User: The target is an XRE family transcriptional regulator from Actinomycetes: MTEKVFLTSDLARAARAFTKVSAATIAKKAGVTREQVKEFERGRGNLSDDEKSRVRASLEFYGALFIPEDDLAGYGVRRRYTREKLMRLNDWEDEGGYS

The starting antibody Fv is: VH: QVQLVQSGAEVKKPGASVKVSCKASGYDITFFAVEWVRQAPRQGLEWMGEIFNLDDVTRLNQKFKDRVTMTRDTSTSTVYMELSSLRSEDTAVYYCARTSPEIPMDYWGQGTLVTVSS VL: DIVMTQTPLSLSVTPGQPASISCRSSQSLLFEEGIHDVYWYLHKPGQPPQLLIYEASNRFSGVPDRFSGSGSGTDFTLKISRVEAEDVGVYYCMQNLQFPYTFGGGTKVEIK

Structure prediction before any mutation:
Amino acid sequence: MTEKVFLTSDLARAARAFTKVSAATIAKKAGVTREQVKEFERGRGNLSDDEKSRVRASLEFYGALFIPEDDLAGYGVRRRYTREKLMRLNDWEDEGGYS
Amino acid sequence: QVQLVQSGAEVKKPGASVKVSCKASGYDITFFAVEWVRQAPRQGLEWMGEIFNLDDVTRLNQKFKDRVTMTRDTSTSTVYMELSSLRSEDTAVYYCARTSPEIPMDYWGQGTLVTVSS
Amino acid sequence: DIVMTQTPLSLSVTPGQPASISCRSSQSLLFEEGIHDVYWYLHKPGQPPQLLIYEASNRFSGVPDRFSGSGSGTDFTLKISRVEAEDVGVYYCMQNLQFPYTFGGGTKVEIK
Repeated sequence: MTEKVFLTSDLARAARAFTKVSAATIAKKAGVTREQVKEFERGRGNLSDDEKSRVRASLEFYGALFIPEDDLAGYGVRRRYTREKLMRLNDWEDEGGYS
Repeated sequence: QVQLVQSGAEVKKPGASVKVSCKASGYDITFFAVEWVRQAPRQGLEWMGEIFNLDDVTRLNQKFKDRVTMTRDTSTSTVYMELSSLRSEDTAVYYCARTSPEIPMDYWGQGTLVTVSS
Repeated sequence: DIVMTQTPLSLSVTPGQPASISCRSSQSLLFEEGIHDVYWYLHKPGQPPQLLIYEASNRFSGVPDRFSGSGSGTDFTLKISRVEAEDVGVYYCMQNLQFPYTFGGGTKVEIK
């Protein structure tokens, strides 16, 4: 059996913080309203399973990577880019100024 | 360099299916969306849908929802669009186009002519 | 669906002269922070379509500075300050504010 898409209010908040994009941007890609995303992040939203799936996918598209629960830890979220990759992107910007 | 190379022209009979491929090079397809857009003779461009994110989630134009399937094969860097139950009005050039988080449809494939005739 | 209406349907331009293409949407394309979700594409014969302008006014990488976009709300314009032979093709505006994404009907630009 296929497991349901898992997304909680706090996972969504943390994921969006990593993406650094607005709730409106997440909502547009997910095909929901900005208010639906904001209310869900506040713990009050009524997102259907399909809507949760699309919001989760939107957050991933913009730079979040969700981590399933395992024996050591609960569900989490991490940045899609490694620290080294982020530093290389910043070095490119610095090399516009010498690096 | 970003390139999208599509499969060749096809001739199909009504009721058949067609599967168009779009092979990407110059970027990692897992971090981008791919849009499918078609143009029938003497008509405008029509967005059919997109496939995006790490889990290959799709958003489909309701007009095509029951007849269109989009898939990805990351090992070959190829995206597919399959249109079933073809009709003569499905005769068109079908395009794939890449979408980044910042810019939609920034690079396009060359197009694939699909002709549906009896 | 958001309707995108382009005018004119075709344009015949003397080389070196300016050209102007209009795109009107059935509802505002304003997103957040003054960003308008309007994009301009050029489809030259025998080539893939190519992006010219994103978010109403920003030139895409490699696009010559004779191309500019402007507008707000429901009214948008693509301008070519000096049309060259290589600018021949069909120009489309597109919105990605709402699904389904929709295109204008196209404006064919020719050299006379």

Where do they meet?

Advisor: All structures and binding changes here are computed predictions, not experimental observations. Numbering is sequential along each chain.

Heavy A33, F52 and P101 gather around target F61, while heavy E50 forms a salt bridge with target K29. Light F31 rests against target A24, T25 and K28, and light D37 pairs with that same K28.

User: What happens with heavy T99→V + heavy P101→L + light E32→V?

Advisor: Heavy T99 grazes target K29 and F61, heavy P101 lies against target F61 and Y62, and light E32 hydrogen-bonds to target S22. Predicted binding is greatly reduced. No reliable pose emerges, and the three mutations' effects cannot be separated.

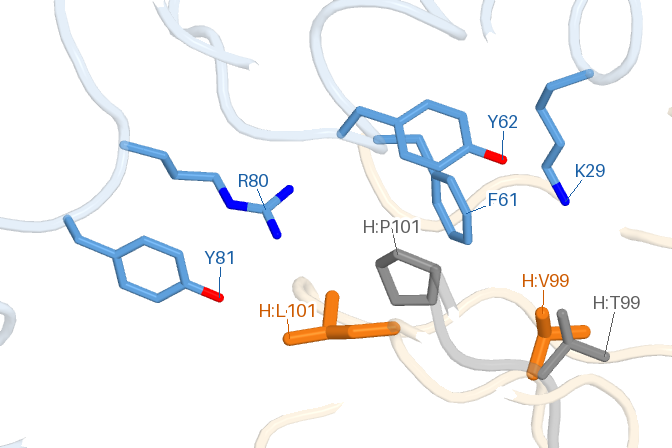
Heavy P101→L + T99→V overlaid on the earlier pose, with old side chains gray, new ones orange, and target K29, F61, Y62, R80 and Y81 blue. Only one of the repeated predictions is pictured each time, with dashes for its possible hydrogen bonds; a bond that most other predictions lack is treated as absent in the text.

User: And heavy E50→R, at the salt bridge with target K29?

Advisor: It is predicted to be very damaging. The complex cannot be placed with confidence, but arginine probably turns attraction to the lysine into repulsion.

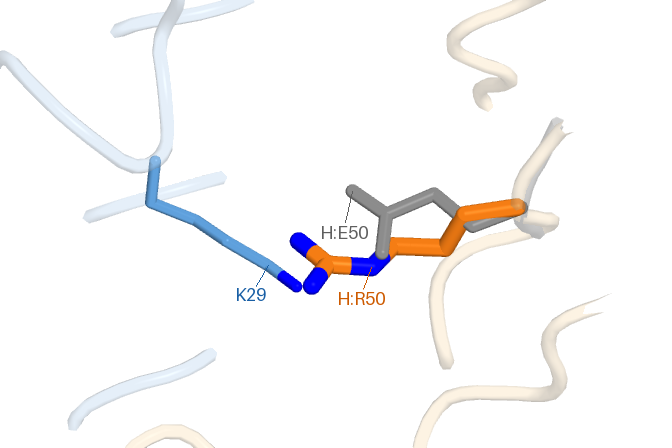
Heavy E50→R overlaid on the earlier pose, beside target K29.

User: What about heavy F31→E + T99→D?

Advisor: Heavy F31 leans on target R80, and heavy T99 only skims target K29 and F61. Predicted binding is improved, making this variant the baseline for further mutations. Heavy E31 touches and hydrogen-bonds to target Y81 and pairs with target K85. Heavy D99 and the unchanged heavy E35 both gain salt bridges to target K29. Better charge matching is the likely reason, though neither mutation can be credited alone.

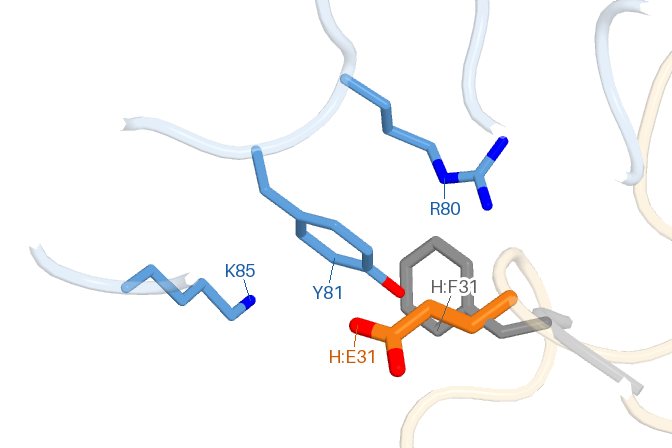
Heavy F31→E with target R80, Y81 and K85.

User: Heavy A33 contacts target F61. How does heavy A33→F fare?

Advisor: Predicted binding is essentially unchanged, so the baseline keeps alanine. The ring reaches target K29 as well as F61, and heavy F52 gains target E60 and F61. However, heavy F52 loses target K29 and heavy N53 loses target F61, so gains and losses may cancel.

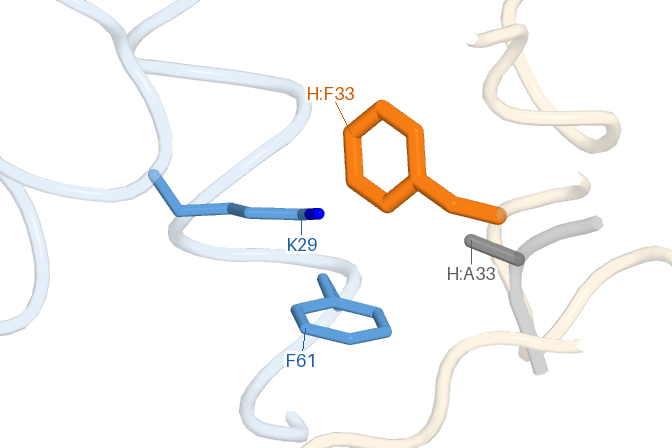
Heavy A33→F with target K29 and F61.

User: What of heavy D99→Y + light E32→H?

Advisor: Heavy D99 pairs with target K29, while light E32 hydrogen-bonds to target S22 and touches target A24. The variant is far inferior by the score. Tyrosine lies against target F61 without replacing the salt bridge, and histidine only brushes target S22, T25 and E93. Either lost polar interaction could contribute.

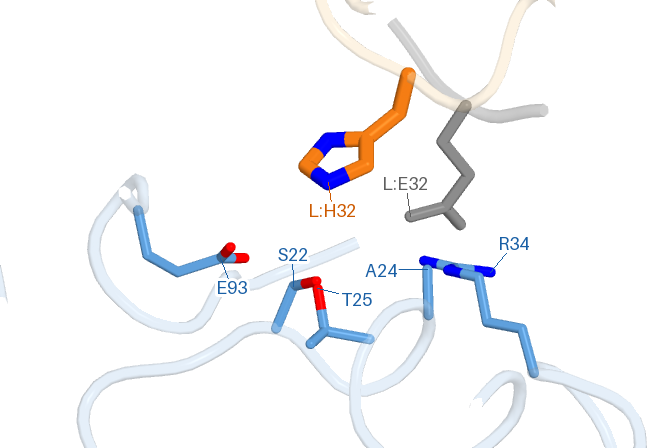
Light E32→H with target S22, A24, T25, R34 and E93.

User: And heavy A33→V + heavy F52→K + light E32→R?

Advisor: Heavy A33 touches target F61, heavy F52 covers target K29 and A57, and light E32 meets target S22 and A24. The combination is expected to reduce affinity sharply. There is no dependable structure, but replacing an aromatic ring with a positive charge near target K29 is a plausible cost.

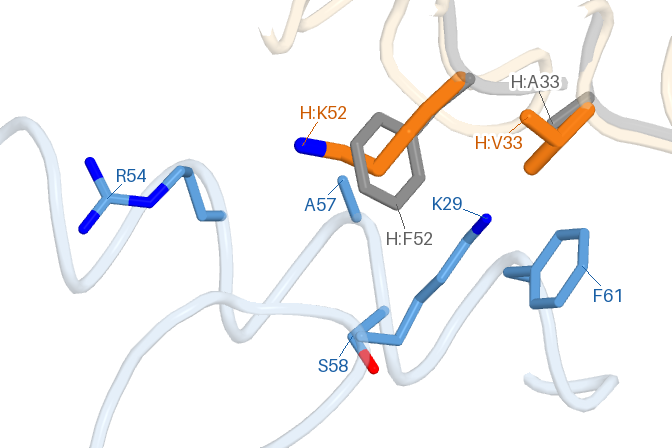
Heavy F52→K + A33→V overlaid on the earlier pose, near target K29, A57 and F61.

User: What does heavy R59→T do?

Advisor: The arginine hydrogen-bonds to the backbone of target K29 and A30, and lies against the similarly charged target R54. The mutation is predicted to be helpful and enters the baseline. Threonine scarcely reaches target R54, while heavy F52 gains target S58 and F61, and light F99 gains target G31. Reduced repulsion and closer packing nearby seem to outweigh the lost hydrogen bonds.

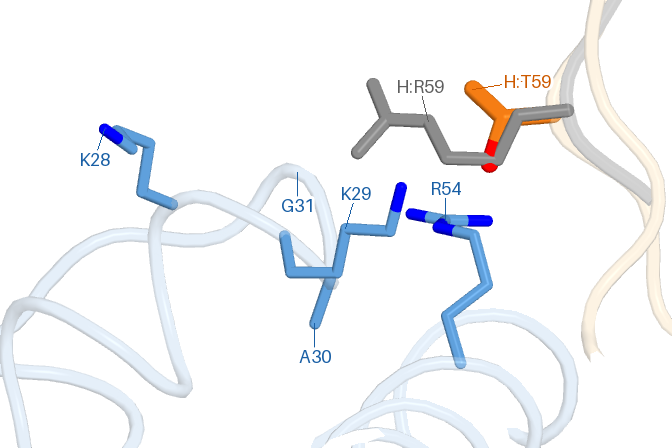
Heavy R59→T with target K29, A30, G31 and R54.

User: Heavy A33 and N53 both touch target F61. What about heavy A33→D + N53→F?

Advisor: Predicted binding is much reduced, with no trustworthy pose. Burying a charge beside target F61 could be costly, or the added ring could crowd the site.

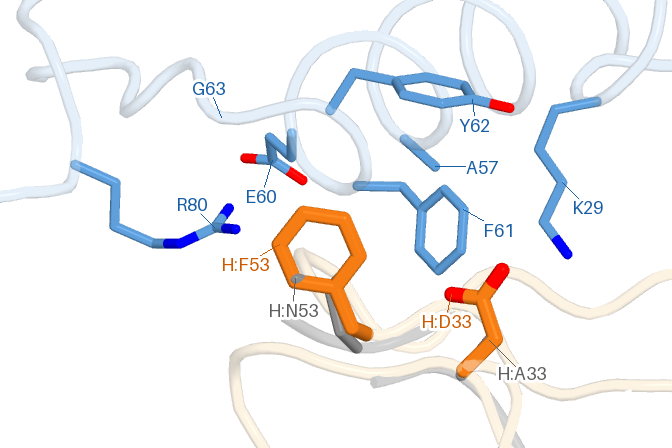
Heavy N53→F + A33→D overlaid on the earlier pose, near target K29, E60, F61 and Y62.

User: How about heavy E50→D + D55→E?

Advisor: Heavy E50 pairs with target K29, and heavy D55 pairs with target R56 while sitting near the acidic target E60. The swaps are predicted to be tolerated, without enough difference to change the baseline. Both salt bridges and the like-charge proximity persist, and heavy L54 picks up target R80. Charge may matter more than exact length here.

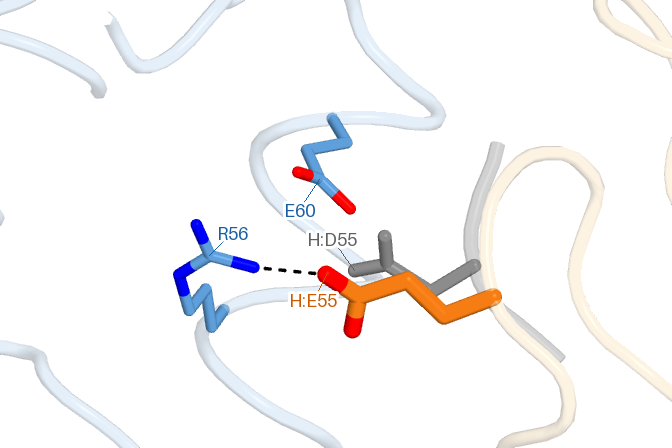
Heavy D55→E with target R56 and E60.

User: Light Y101 makes glancing contact with target K29. What follows from light Y101→Q?

Advisor: It is predicted to be harmless but offers no clear gain, so tyrosine stays. Glutamine has no consistent target contact, heavy E35 loses its bridge to target K29, and heavy D99 gains contact with target F61. The tyrosine apparently contributes little in this baseline.

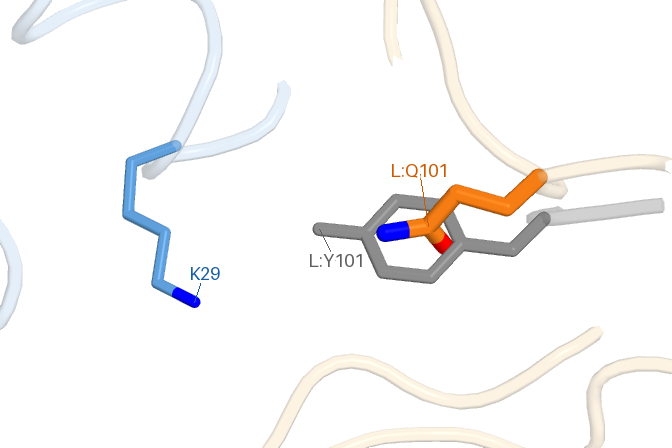
Light Y101→Q with target K29.

User: And heavy A33→E + heavy D99→E + light Y54→H?

Advisor: Heavy A33 meets target F61, heavy D99 pairs with target K29, and the framework residue light Y54 has no stable target contact. This variant is predicted to be very harmful. Its pose is uncertain, though the longer acids might fit poorly around target K29 and F61.

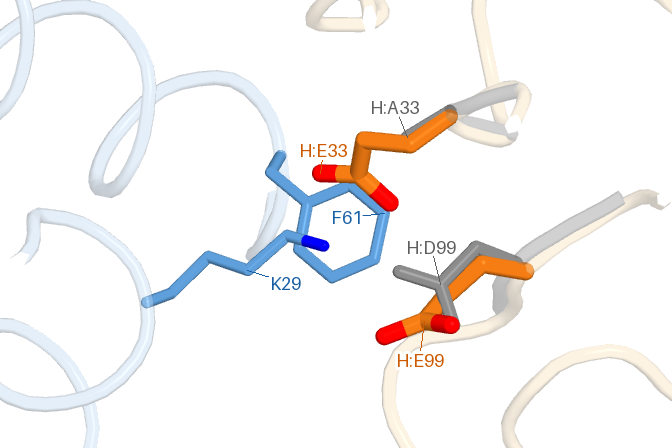
Heavy A33→E + D99→E overlaid on the earlier pose, beside target K29 and F61.

User: What about heavy D55→W + light N96→D + light L97→Y?

Advisor: Heavy D55 bridges to target R56 near target E60, and both light residues graze target K28. By the score, the variant is greatly inferior. Tryptophan lies against target R56 and E60, hydrogen-bonding to the latter, while the light contacts stay marginal. Heavy F52 loses target S58 and F61, and heavy N53 also loses target F61, suggesting that the bulky ring disturbs neighbouring packing.

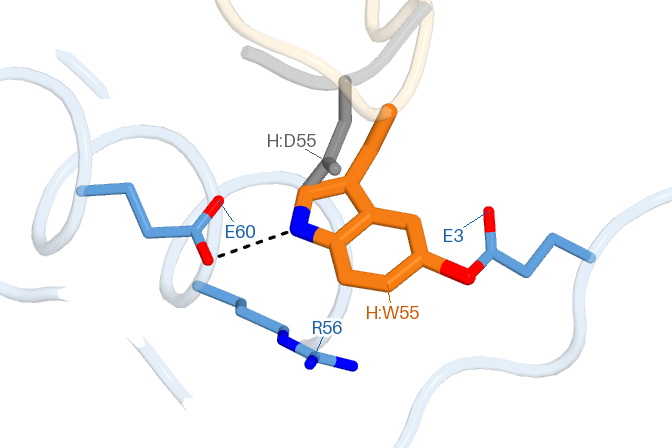
Heavy D55→W with target E3, R56 and E60.

User: How does heavy E31→F + A33→F + D55→S compare?

Advisor: Heavy E31 engages target Y81 and K85, heavy A33 touches target F61, and heavy D55 sits by target R56 and E60. The set is expected to enhance affinity and becomes the baseline. In a shifted pose, the restored heavy F31 contacts target L65 and R80, heavy F33 spans target K29 and F61, and heavy S55 skims target A57. Light Y101 now hydrogen-bonds to target K29. Heavy F52 trades target K29 and S58 for target E60, and heavy N53 leaves target F61.

Heavy A33→F alone makes little difference in an earlier baseline, so the gain may depend on its companions, perhaps through removing an acid beside target E60.

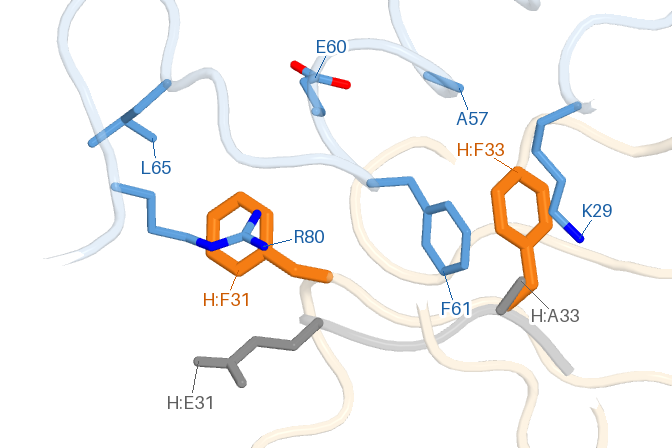
Heavy E31→F + A33→F with target K29, F61, L65 and R80, the earlier binder overlaid on the new pose.

User: And heavy F31→L + light E32→L + light N96→W?

Advisor: Heavy F31 rests on target L65 and R80, light E32 engages target S22 and A24, and light N96 brushes target K28. Predicted binding is reduced. Heavy L31 keeps only target R80, light L32 cannot hydrogen-bond to target S22 through its side chain, and light W96 makes only faint contacts. The added bulk probably fails to repay those losses.

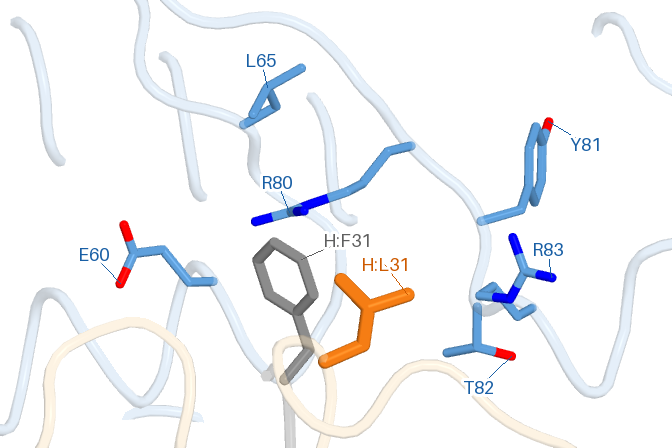
Heavy F31→L with target E60, L65, R80 and Y81.

User: What happens with heavy F33→E + heavy S100→Y + light E55→Q?

Advisor: Heavy F33 lies against target K29 and F61. Heavy S100 just reaches target F61, as light E55 does target G96 and G97. The variant is predicted to be highly damaging. The pose moves, with heavy E33 bridging to target K29, heavy Y100 meeting target L89 and W92, and light Q55 lacking steady contact. Heavy F52 loses target E60 and F61, and heavy F31 exchanges target L65 for target Y81 and K85. The new contacts apparently cannot compensate for the disrupted packing.

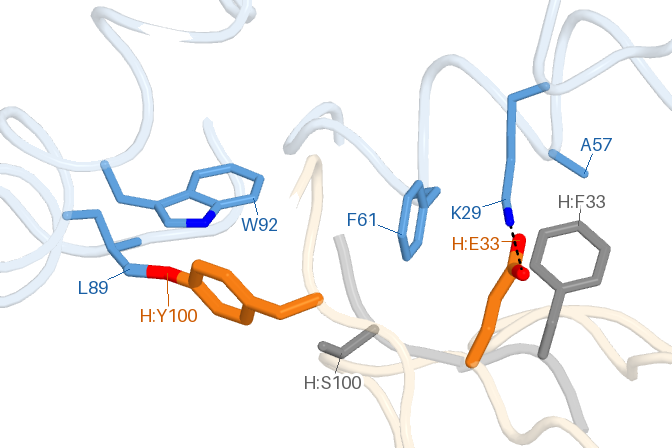
Heavy F33→E + S100→Y with target K29, F61, L89 and W92.

User: Heavy P101 nestles against target F61, Y62 and Y98. What about heavy P101→D?

Advisor: It is expected to reduce affinity greatly, and no convincing pose is found. Aspartate probably suits this aromatic patch poorly, and losing proline may also loosen the loop.

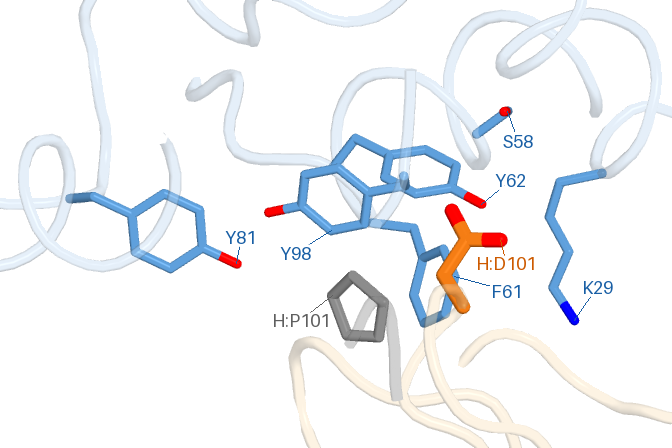
Heavy P101→D overlaid on the earlier pose, near target F61, Y62 and Y98.

User: And heavy F52→V + T59→D?

Advisor: Heavy F52 covers target A57, E60 and F61, whereas heavy T59 hardly meets target R54. The pair is far inferior by the score and yields no reliable structure. Losing the broad aromatic surface is a likely cause, though the aspartate's effect is not isolated.

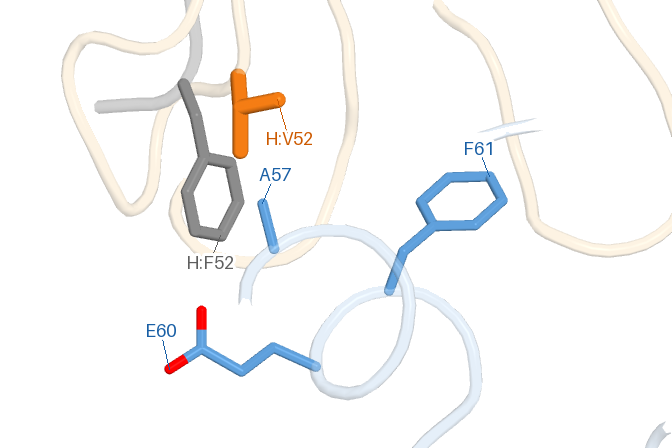
Heavy F52→V with target A57, E60 and F61.

User: What of heavy F33→Y + heavy F52→P + light Y101→Q?

Advisor: Heavy F33 touches target K29 and F61, heavy F52 touches target A57, E60 and F61, and light Y101 hydrogen-bonds to target K29. The combination is predicted to be harmful. As the pose shifts, heavy Y33 keeps both contacts and adds a hydrogen bond to the backbone of target A57. Heavy P52 retains only target A57, however, and light Q101 has no steady partner. Thinner packing and the lost bond to target K29 may both matter.

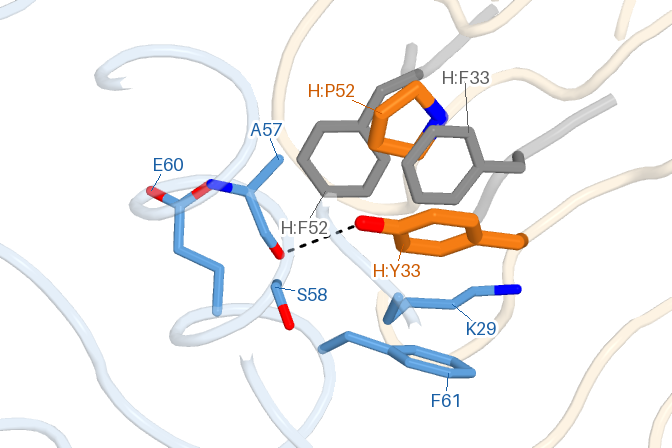
Heavy F33→Y + F52→P with target K29, A57, E60 and F61.

User: Which design is best overall?

Advisor: The baseline carrying heavy A33→F + D55→S + R59→T + T99→D is far superior to the start by the score, and its interface is modelled with confidence. Its sequence is: VH: QVQLVQSGAEVKKPGASVKVSCKASGYDITFFFVEWVRQAPRQGLEWMGEIFNLSDVTTLNQKFKDRVTMTRDTSTSTVYMELSSLRSEDTAVYYCARDSPEIPMDYWGQGTLVTVSS VL: DIVMTQTPLSLSVTPGQPASISCRSSQSLLFEEGIHDVYWYLHKPGQPPQLLIYEASNRFSGVPDRFSGSGSGTDFTLKISRVEAEDVGVYYCMQNLQFPYTFGGGTKVEIK

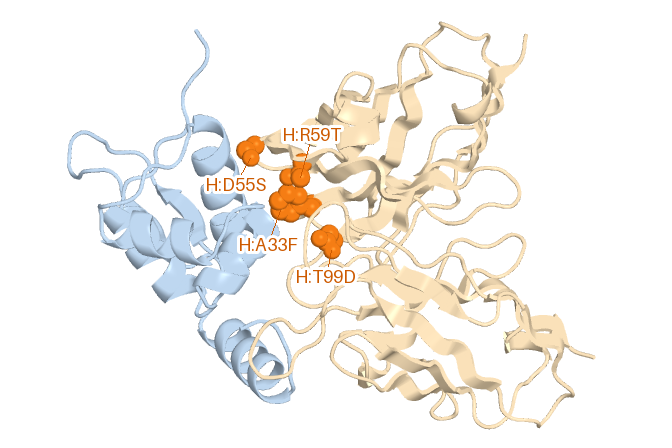
The whole final complex, with the target pale blue, the binder pale orange and side chains that differ from the start as orange spheres.

User: What does this target want from a binder?

Advisor: The predictions favor acids around its lysines: heavy E35, E50 and D99 at target K29, supported by a hydrogen bond from light Y101, and light D37 at target K28. Aspartate also appears acceptable at heavy 50.

Around target F61, they favor the nonpolar rings of heavy F52 and P101, with heavy F33 fitting alongside. Heavy F31 covers target L65 and R80, light F31 covers target A24, T25 and K28, and light E32 hydrogen-bonds to target S22. Small neutral side chains suit heavy 59 and, less certainly, heavy 55, where they avoid like charges on the target.

The predictions argue against positive charge near target K29 or R54 and against aspartate at heavy 101. Acids at heavy 33 and replacements of heavy F52 or light E32 also look unfavorable, although that evidence comes only from combined mutations.